A tryptophan on a helix of the target, phosphoglycolate phosphatase from Marinifilaceae, marks one edge of the binding site. The same helix offers a patch of nonpolar side chains bordered by charged ones, and a second helix and neighbouring loops extend the surface. The binder is a helical minibinder of 65 residues.

Target sequence: MIDSKAIIWDYNGTLLDDLSIGLQSINEMLSKRKLPLLSKESYREVFTFPVKNYYESIGFDFAKEEWDVVAKEFISLYSSLLPKSNIFPEAIQLLSHFSSLGKRQFILSAMEQNMLTHSVKTENIGNFFSEISGIDNIYASSKIENGIQMIKNNQLAPKDVCLLGDTTHDYEVAQELGCYCILIAAGHQSITKLKQTGCPIVVNHLNDIIKN

Starting binder: METAEEILEEVKDDKELISSVVRILFGEPPKPEEREKVEKLFKRLEERGLLPSDLVFLAFEEDKQ

In silico complex, binder last:
């Protein structure tokens, strides 16, 4: 059971179920280059940060194609498919549950701020959140820096905060913030990769959070 | 009201600006020399209810021709 007074949600792969459109996008790019396609399972095993290393591991050759060209292609495919994505049904249930308990809720995302704001509005979940924070300036703020600022601006004690995310990077963010973390293996990384971080609580599905 | 196509037509020859928009959407900073231009472009897009991804998509489609 989560005792935290505040919940910080990662967006992609945690609130937003964008795995299928992300997989479709990369597989279209792989197919075009006659490279082996990824299954859902293999994608979740190989996806990692830095993202450029992930692209190299699945066959992209940046001696032959510039990173910026590949990145532009992915963004174009992904954004065209984004309307087909939805908020995880279990995330809707948890947002409502935490709201009924009087918990303050926030989004902390690496998505660009205008894109994030538009997506949250399209999905009609904005009313749950006291603040939604993406990358919102040209001066290279990090997810960690934005999280520190969010905690400060909202007068939160880090030990009253739990961060919910789907990647190893989310655990790194939580450690830097000094808050609790639960990792959910429903998004972009496998439960095996997530458990390798040493995060104390790793679950397969969002609803498992309230079962504990 | 200004459209994403009209904005692209104005900036399409500035390939470094388009590249900087792509970098920002991947969570990377823009190139330092492009920061002022990117800030102005993002504000212009926001004021018109347009997304940076709309511009990137149109630029990608134009490059295919």
């Amino acid at each position: 059971m989560i005792d935290s007074k505040a919940i910080i949600w990662d967006y992609n792969g945690t609130l937003l179920d964008d795995l299928s459109i992300g997989l479709q996008s990369i597989n279209e790019m792989l197919s075009k280059r006659k490279l082996p396609l990824l299954s859902k399972e293999s994608y979740r095993e190989v996806f990692t940060f830095p993202v450029k290393n992930y692209y190299e591991s699945i066959g992209f050759d940046f001696a032959k194609e510039e990173w910026d060209v590949v990145a532009k292609e992915f963004i174009s495919l992904y954004s065209s498919l984004l309307p087909k994505s939805n908020i995880f049904p279990e995330a809707i249930q948890l947002l409502s549950h935490f709201s009924s308990l009087g918990k303050r809720q926030f989004i902390l995302s690496a998505m660009e701020q205008n894109m994030l704001t538009h997506s949250v509005k399209t999905e009609n979940i904005g009313n749950f959140f006291s603040e939604i924070s993406g990358i919102d300036n040209i001066y290279a703020s990090s997810k960690i820096e934005n999280g520190i600022q969010m905690i400060k601006n909202n007068q939160l004690a880090p030990k009253d905060v739990c961060l919910l995310g789907d990647t190893t990077h989310d655990y790194e963010v939580a450690q830097e913030l000094g808050c609790y973390c639960i990792l959910i293996a429903a998004g972009h990384q496998s439960i095996t990769k997530l458990k390798q971080t040493g995060c104390p609580i790793v679950v397969n599905h969002l609803n498992d959070i309230i079962k504990n | 009201m200004e459209t994403a196509e009209e904005i692209l037509e104005e900036v399409k020859d500035d390939k470094e600006l388009i590249s900087s928009v792509v970098r920002i959407l991947f969570g990377e900073p823009p190139k330092p020399e492009e920061r002022e231009k990117v800030e102005k472009l993002f504000k212009r897009l926001e004021e018109r209810g347009l997304l940076p991804s709309d511009l990137v998509f149109l630029a990608f489609e134009e490059d295919k021709q």

In the starting design, binder F26 lies against that tryptophan, W67, while binder V22, L25 and V56 gather around target I75. Each candidate below adds mutations to the template, the best binder so far. All structures and outcomes are predictions from a model, and none has been checked by experiment.

## Candidate 1: positions 22 and 63

What happens when V22F and D63F add phenylalanines to helices 2 and 4? The candidate scores far below the template and cannot be placed reliably on the target. Binder V22 had nestled among target A71, K72 and I75, and binder D63 had formed a salt bridge with K72. A phenyl ring may be too large for the valine's space, and it cannot replace the aspartate's charge. Neither mutation is kept.

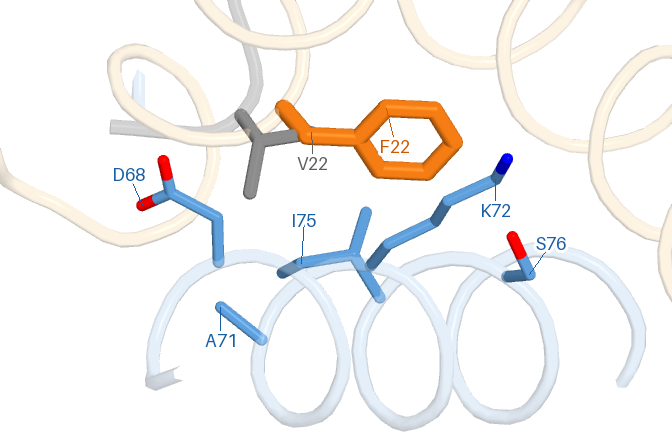
V22F beside target A71, K72 and I75, with the old side chain gray, the new one orange and target residues blue. In every panel, a dashed line is a polar contact in that particular model; the text follows the consensus of the predictions, so the two can differ.

## Candidate 2: positions 26, 42 and 51

How does the binder respond to F26W, F42H and L51Q? Together they are expected to reduce affinity sharply, and the template stays. Binder F26 had touched target W67, A71, F74 and I75, binder F42 target E112, and binder L51 target M115 and H118. No dependable complex emerges. Tryptophan may overfill its site, while histidine and glutamine offer less nonpolar surface than the residues they replace.

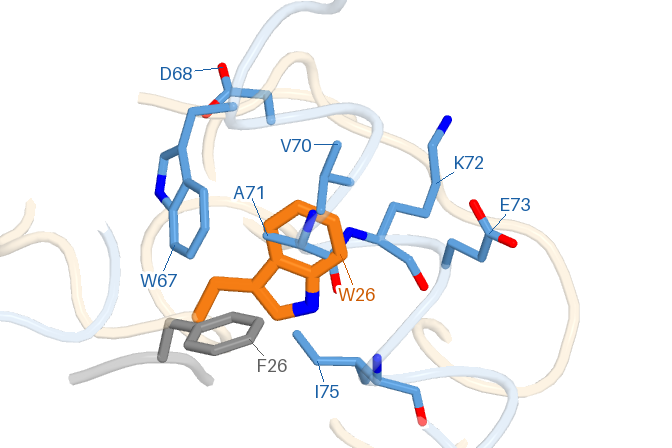
F26W, laid onto the template's pose, near target W67, A71 and I75.

## Candidate 3: positions 39 and 52

What do E39F in helix 3 and P52Y in helix 4 bring? This pair scores far below the template and is dropped. Binder E39 had rested on target I138, and binder P52 had only grazed target E112 and N114. The new rings have no trustworthy placement. Proline often suits the start of a helix, so its loss may matter more than its light contacts suggest.

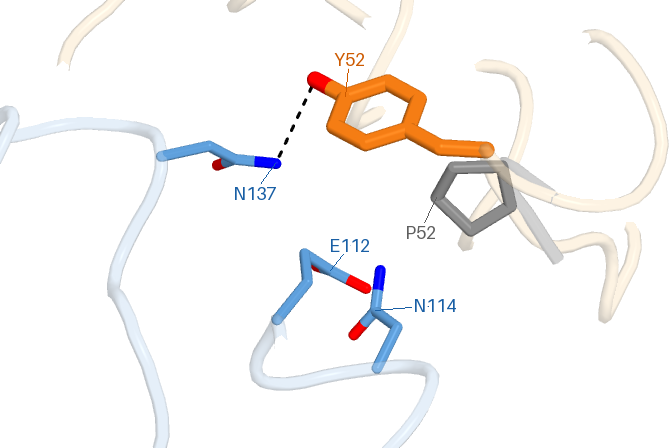
P52Y near target E112, N114 and N137.

## Candidate 4: positions 35, 51 and 53

Where do R35K, L51N and S53N leave the design? Far below the template, which is retained. Binder R35 had lain along target I138 and Y139, and binder L51 and S53 had both met target M115. The candidate's docking is uncertain. Lysine preserves the charge but lacks arginine's flat end group, and asparagine is probably a poorer partner than leucine for a methionine.

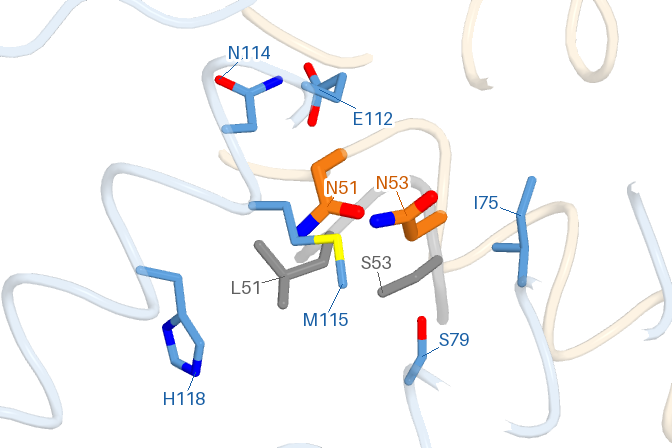
S53N and L51N near target N114, M115 and H118.

## Candidate 5: positions 52 and 56

What follows from P52K and V56F, both in helix 4? Affinity is expected to fall steeply, so neither is adopted. The binder takes a different pose. Its F56 meets target F74 and Y78, whereas valine met K72 and I75. Binder K52 leaves the proline's neighbours, target E112 and N114, for a backbone hydrogen bond with Y78, contact with L82 and a salt bridge with E123. Attractive new contacts can thus accompany a much poorer design.

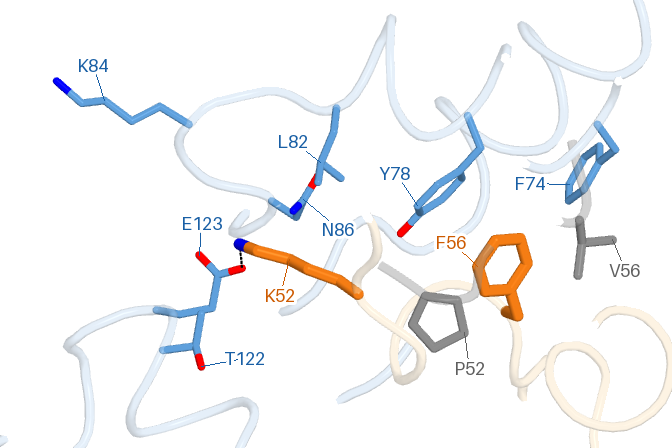
P52K and V56F near target F74, Y78, L82 and E123, with the old binder laid onto the new pose.

## Candidate 6: positions 39, 42 and 57

How do E39K, F42Y and F57K compare? The candidate scores above the template and replaces it. Binder K39 still lies against target I138, and binder Y42 keeps target E112 while also reaching N137. Where binder F57 leaned on target S76, lysine hydrogen bonds to target S80. Binder E46 and L51 also gain contact with target N114, including a hydrogen bond from E46. Polar tips plausibly suit these serines and asparagines, though no single mutation can be credited.

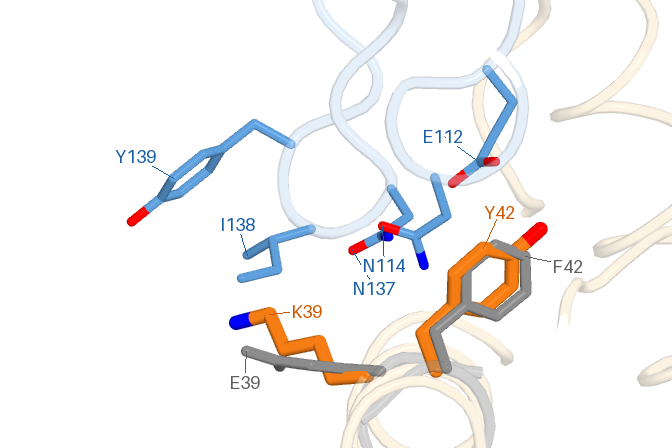
F42Y and E39K near target E112, N137 and I138.

## Candidate 7: positions 26, 29 and 59

What is the effect of F26E, P29L and A59K? They are expected to reduce affinity greatly and are discarded. Binder F26 had been surrounded by target V51, W67, A71, F74 and I75. Binder P29 had met target A140 and S141, and binder A59 had brushed target K72. No convincing arrangement is found. Burying a carboxylate among nonpolar residues is costly, which makes F26E a likely contributor.

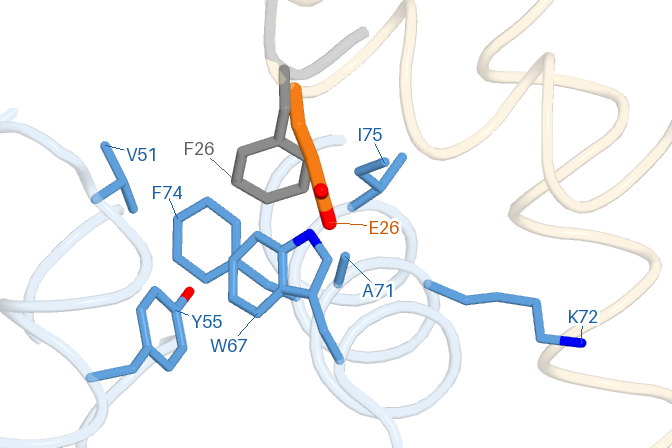
F26E, laid onto the template's pose, among target V51, W67, F74 and I75.

## Candidate 8: positions 30, 42 and 52

How does a binder with P30K, Y42W and P52L fare? It scores far below the template, which stands. Binder P30 had skimmed target A140, while binder Y42 and P52 had both touched target E112, with the tyrosine also against N137. The binding mode is now unresolved. Tryptophan may be too bulky here, and removing both prolines could loosen the backbone.

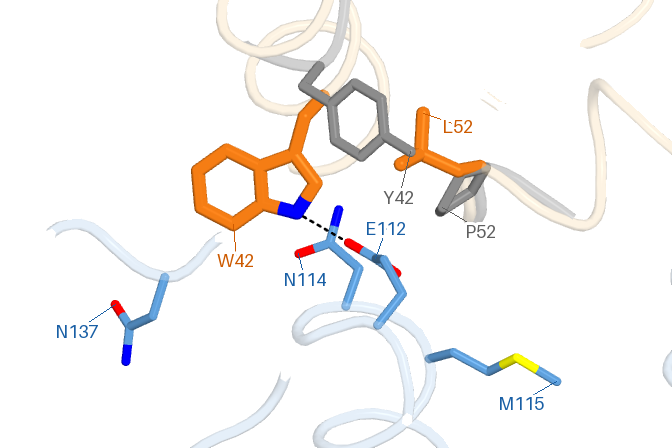
Y42W and P52L near target E112, N114 and N137.

## Candidate 9: positions 46, 51 and 53

What comes of E46R, L51T and S53I? A large reduction in affinity is expected, so the template is unchanged. Binder R46 loses the glutamate's hydrogen bond to target N114 and only brushes D136 and I138. Binder T51 scarcely reaches target N114, where leucine also covered M115 and H118. Binder I53 stays on target M115, but binder V22 slips off target I75. The thinner contact around target N114 may explain the drop.

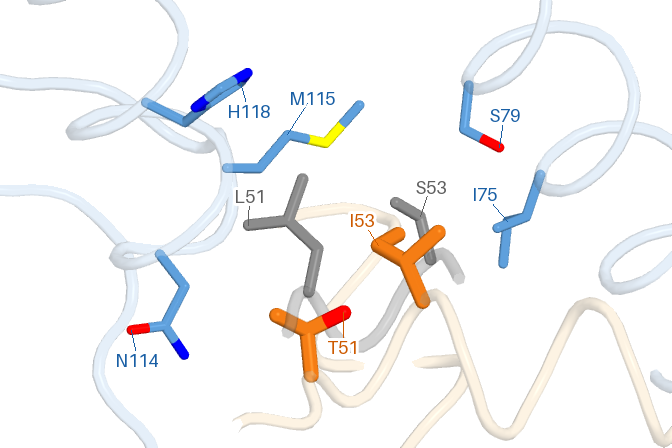
S53I and L51T near target N114, M115 and H118.

## Candidate 10: positions 22, 24 and 51

What if V22T, I24V and L51Y are combined? The result scores far below the template and is set aside. Binder V22 had sat against target A71, K72 and I75, binder I24 against target E112, and binder L51 against target N114, M115 and H118. No clear docking remains. Threonine matches valine in size but would bring a hydroxyl into largely nonpolar surroundings, and the other mutations may disturb the fit.

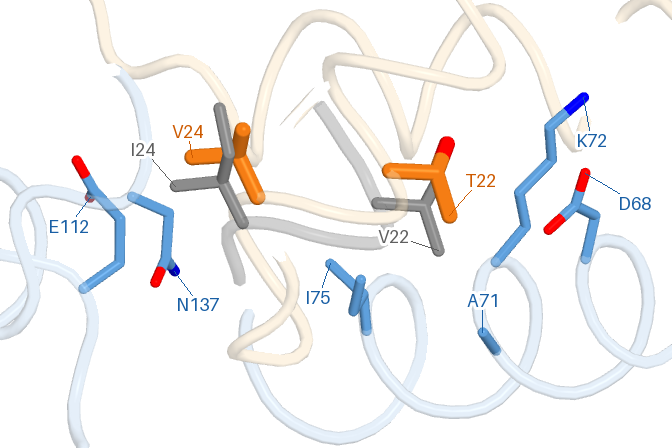
V22T and I24V near target A71, I75 and E112.

## Candidate 11: positions 25 and 60

Which way do L25H and F60Y move the design? They are expected to enhance affinity, and both enter the template. Binder H25 keeps the leucine's contacts with target I75 and E112, and its polar ring may suit that mixed environment. Binder Y60 still covers target K72, E73 and S76 and adds a hydrogen bond to target K32. Elsewhere, binder P52 gains target N114 as binder E46 loses it, and binder L51 leaves target M115. Either mutation could be responsible for the gain.

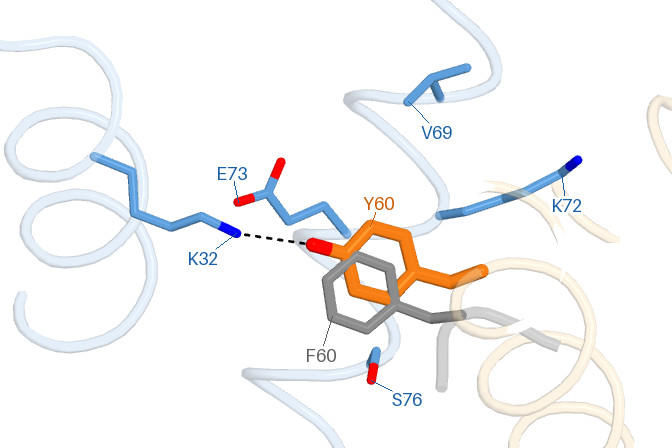
F60Y near target K32, K72, E73 and S76.

## Candidate 12: positions 22 and 57

What do V22D and K57Y do? They put the candidate far below the template and are not carried forward. With no reliable complex, the old contacts are the only guide. Aspartate would place a charge where binder V22 met target A71 and I75, a cost that nearby K72 may not offset. Tyrosine replaces a lysine that touched target S76 and hydrogen bonded to S80.

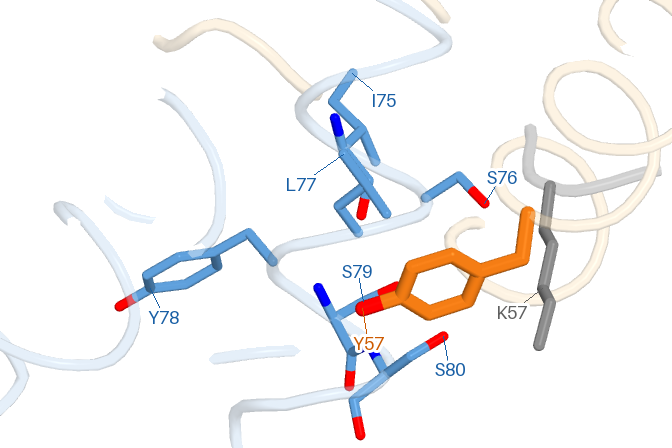
K57Y, laid onto the template's pose, near target S76, S79 and S80.

## Candidate 13: positions 57, 60 and 63

How does helix 4 take K57S, Y60F and D63F? Expected affinity drops sharply, and the template holds. The mutations replace the binder's hydrogen bond partners for target S80 and K32 and its salt bridge partner for K72, and the binder finds no well-defined position. Earlier templates docked with F60, so that reversion alone seems an unlikely cause. The combined loss of polar interactions is more plausible.

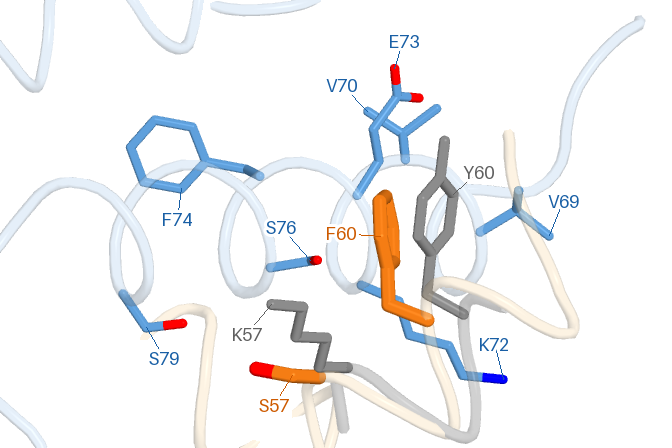
Y60F and K57S, laid onto the template's pose, near target K72, E73 and S76.

## Candidate 14: positions 51, 53 and 56

Where does a candidate with L51A, S53R and V56T land? It scores far below the template and is dropped. Binder L51 had touched target N114 and H118, binder S53 had grazed target I75, S79 and M115, and binder V56 had pressed against target K72 and I75. The new placement is uncertain. Alanine may be too short, arginine too large and threonine too polar for their respective sites.

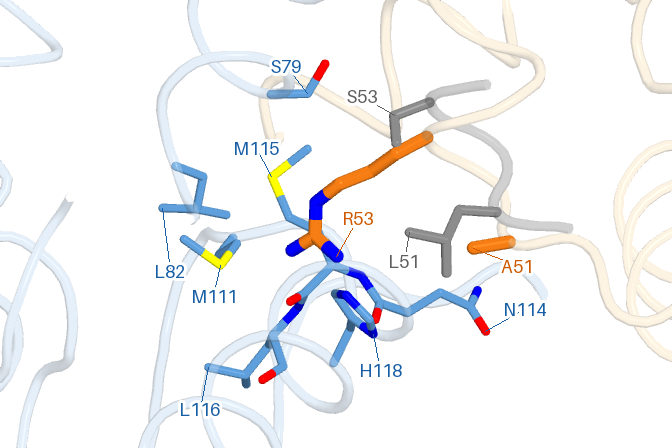
S53R and L51A, laid onto the template's pose, near target S79, M115 and H118.

## Candidate 15: positions 24, 28 and 60

What results from I24V, E28M and Y60I? The set is expected to reduce affinity greatly, leaving the template in place. Binder I24 had reached target E112, I135 and N137, with binder E28 just brushing I135. Binder Y60 had spanned target K72, E73 and S76 and bonded to K32. No credible complex is predicted. Branched isoleucine lacks the hydroxyl and probably cannot reproduce the ring's flat contact.

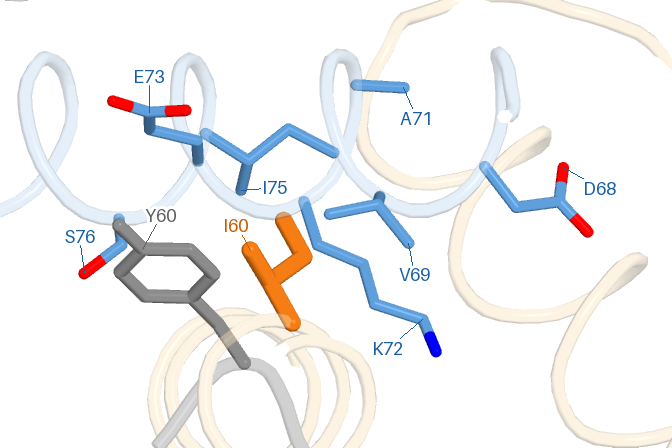
Y60I, laid onto the template's pose, near target K72, E73 and S76.

## Candidate 16: positions 29, 38 and 62

How do P29A, V38L and E62D perform? The candidate scores above the template and takes its place. Binder A29 only skims target Y139 and A140, where proline rested on A140 and S141. Binder L38 loses the valine's backbone hydrogen bond to target N137, and binder position 62 has no lasting contact before or after. These local contacts do not explain the gain. A small rearrangement might, since binder E28 now hydrogen bonds to target W67 and binder R35 settles against target I138.

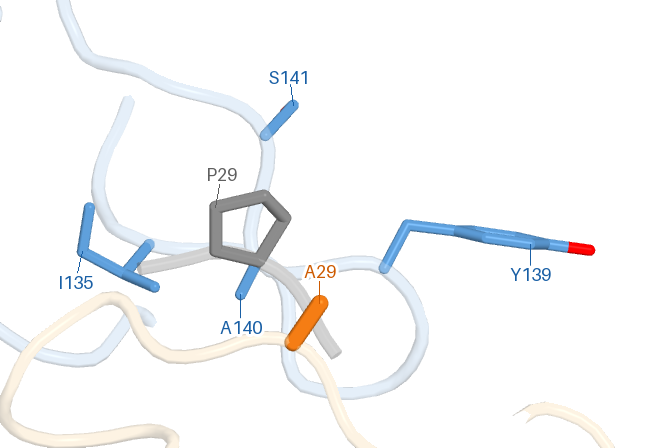
P29A near target Y139, A140 and S141.

## The resulting binder

Candidate 16 is the best overall and scores far above the start, with a confidently predicted interface. It carries L25H, P29A, V38L, E39K, F42Y, F57K, F60Y and E62D.

Final binder: METAEEILEEVKDDKELISSVVRIHFGEAPKPEEREKLKKLYKRLEERGLLPSDLVKLAYEDDKQ

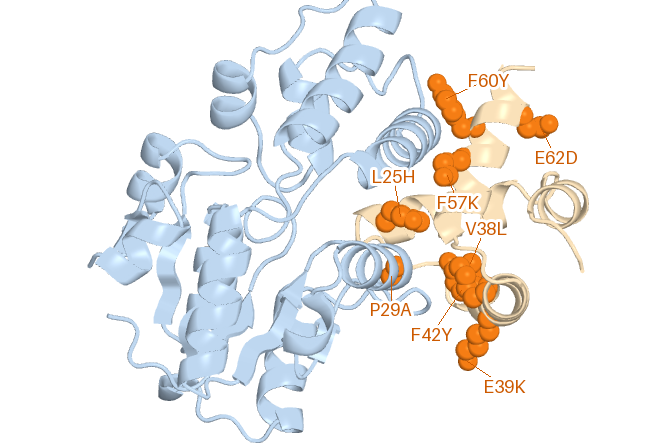
The final complex, with the target pale blue, the binder pale orange and side chains that differ from the start as orange spheres.

## What this target wants

The predictions favor a nonpolar core on the binder: F26 against target W67, A71, F74 and I75, with compact valines at 22 and 56. Around it they favor polar partners, with binder S19 and R23 meeting target D68, binder E28 meeting target W67, and binder D63 pairing with target K72.

At the edges, the preferred binder has histidine at 25, tyrosines at 42 and 60, and lysine at 57, although the hydrogen bonds to target K32 and S80 do not persist in the final model. The long side chains of binder R35 and K39 cover target I138, while binder L51 and P52 lie against target N114.

The predictions argue against polar or bulky residues at binder positions 22 and 56, a charge at 26, tryptophan at 26 or 42, and replacing L51, P52, S53 or D63. Every candidate combined mutations, so each of these preferences is an inference.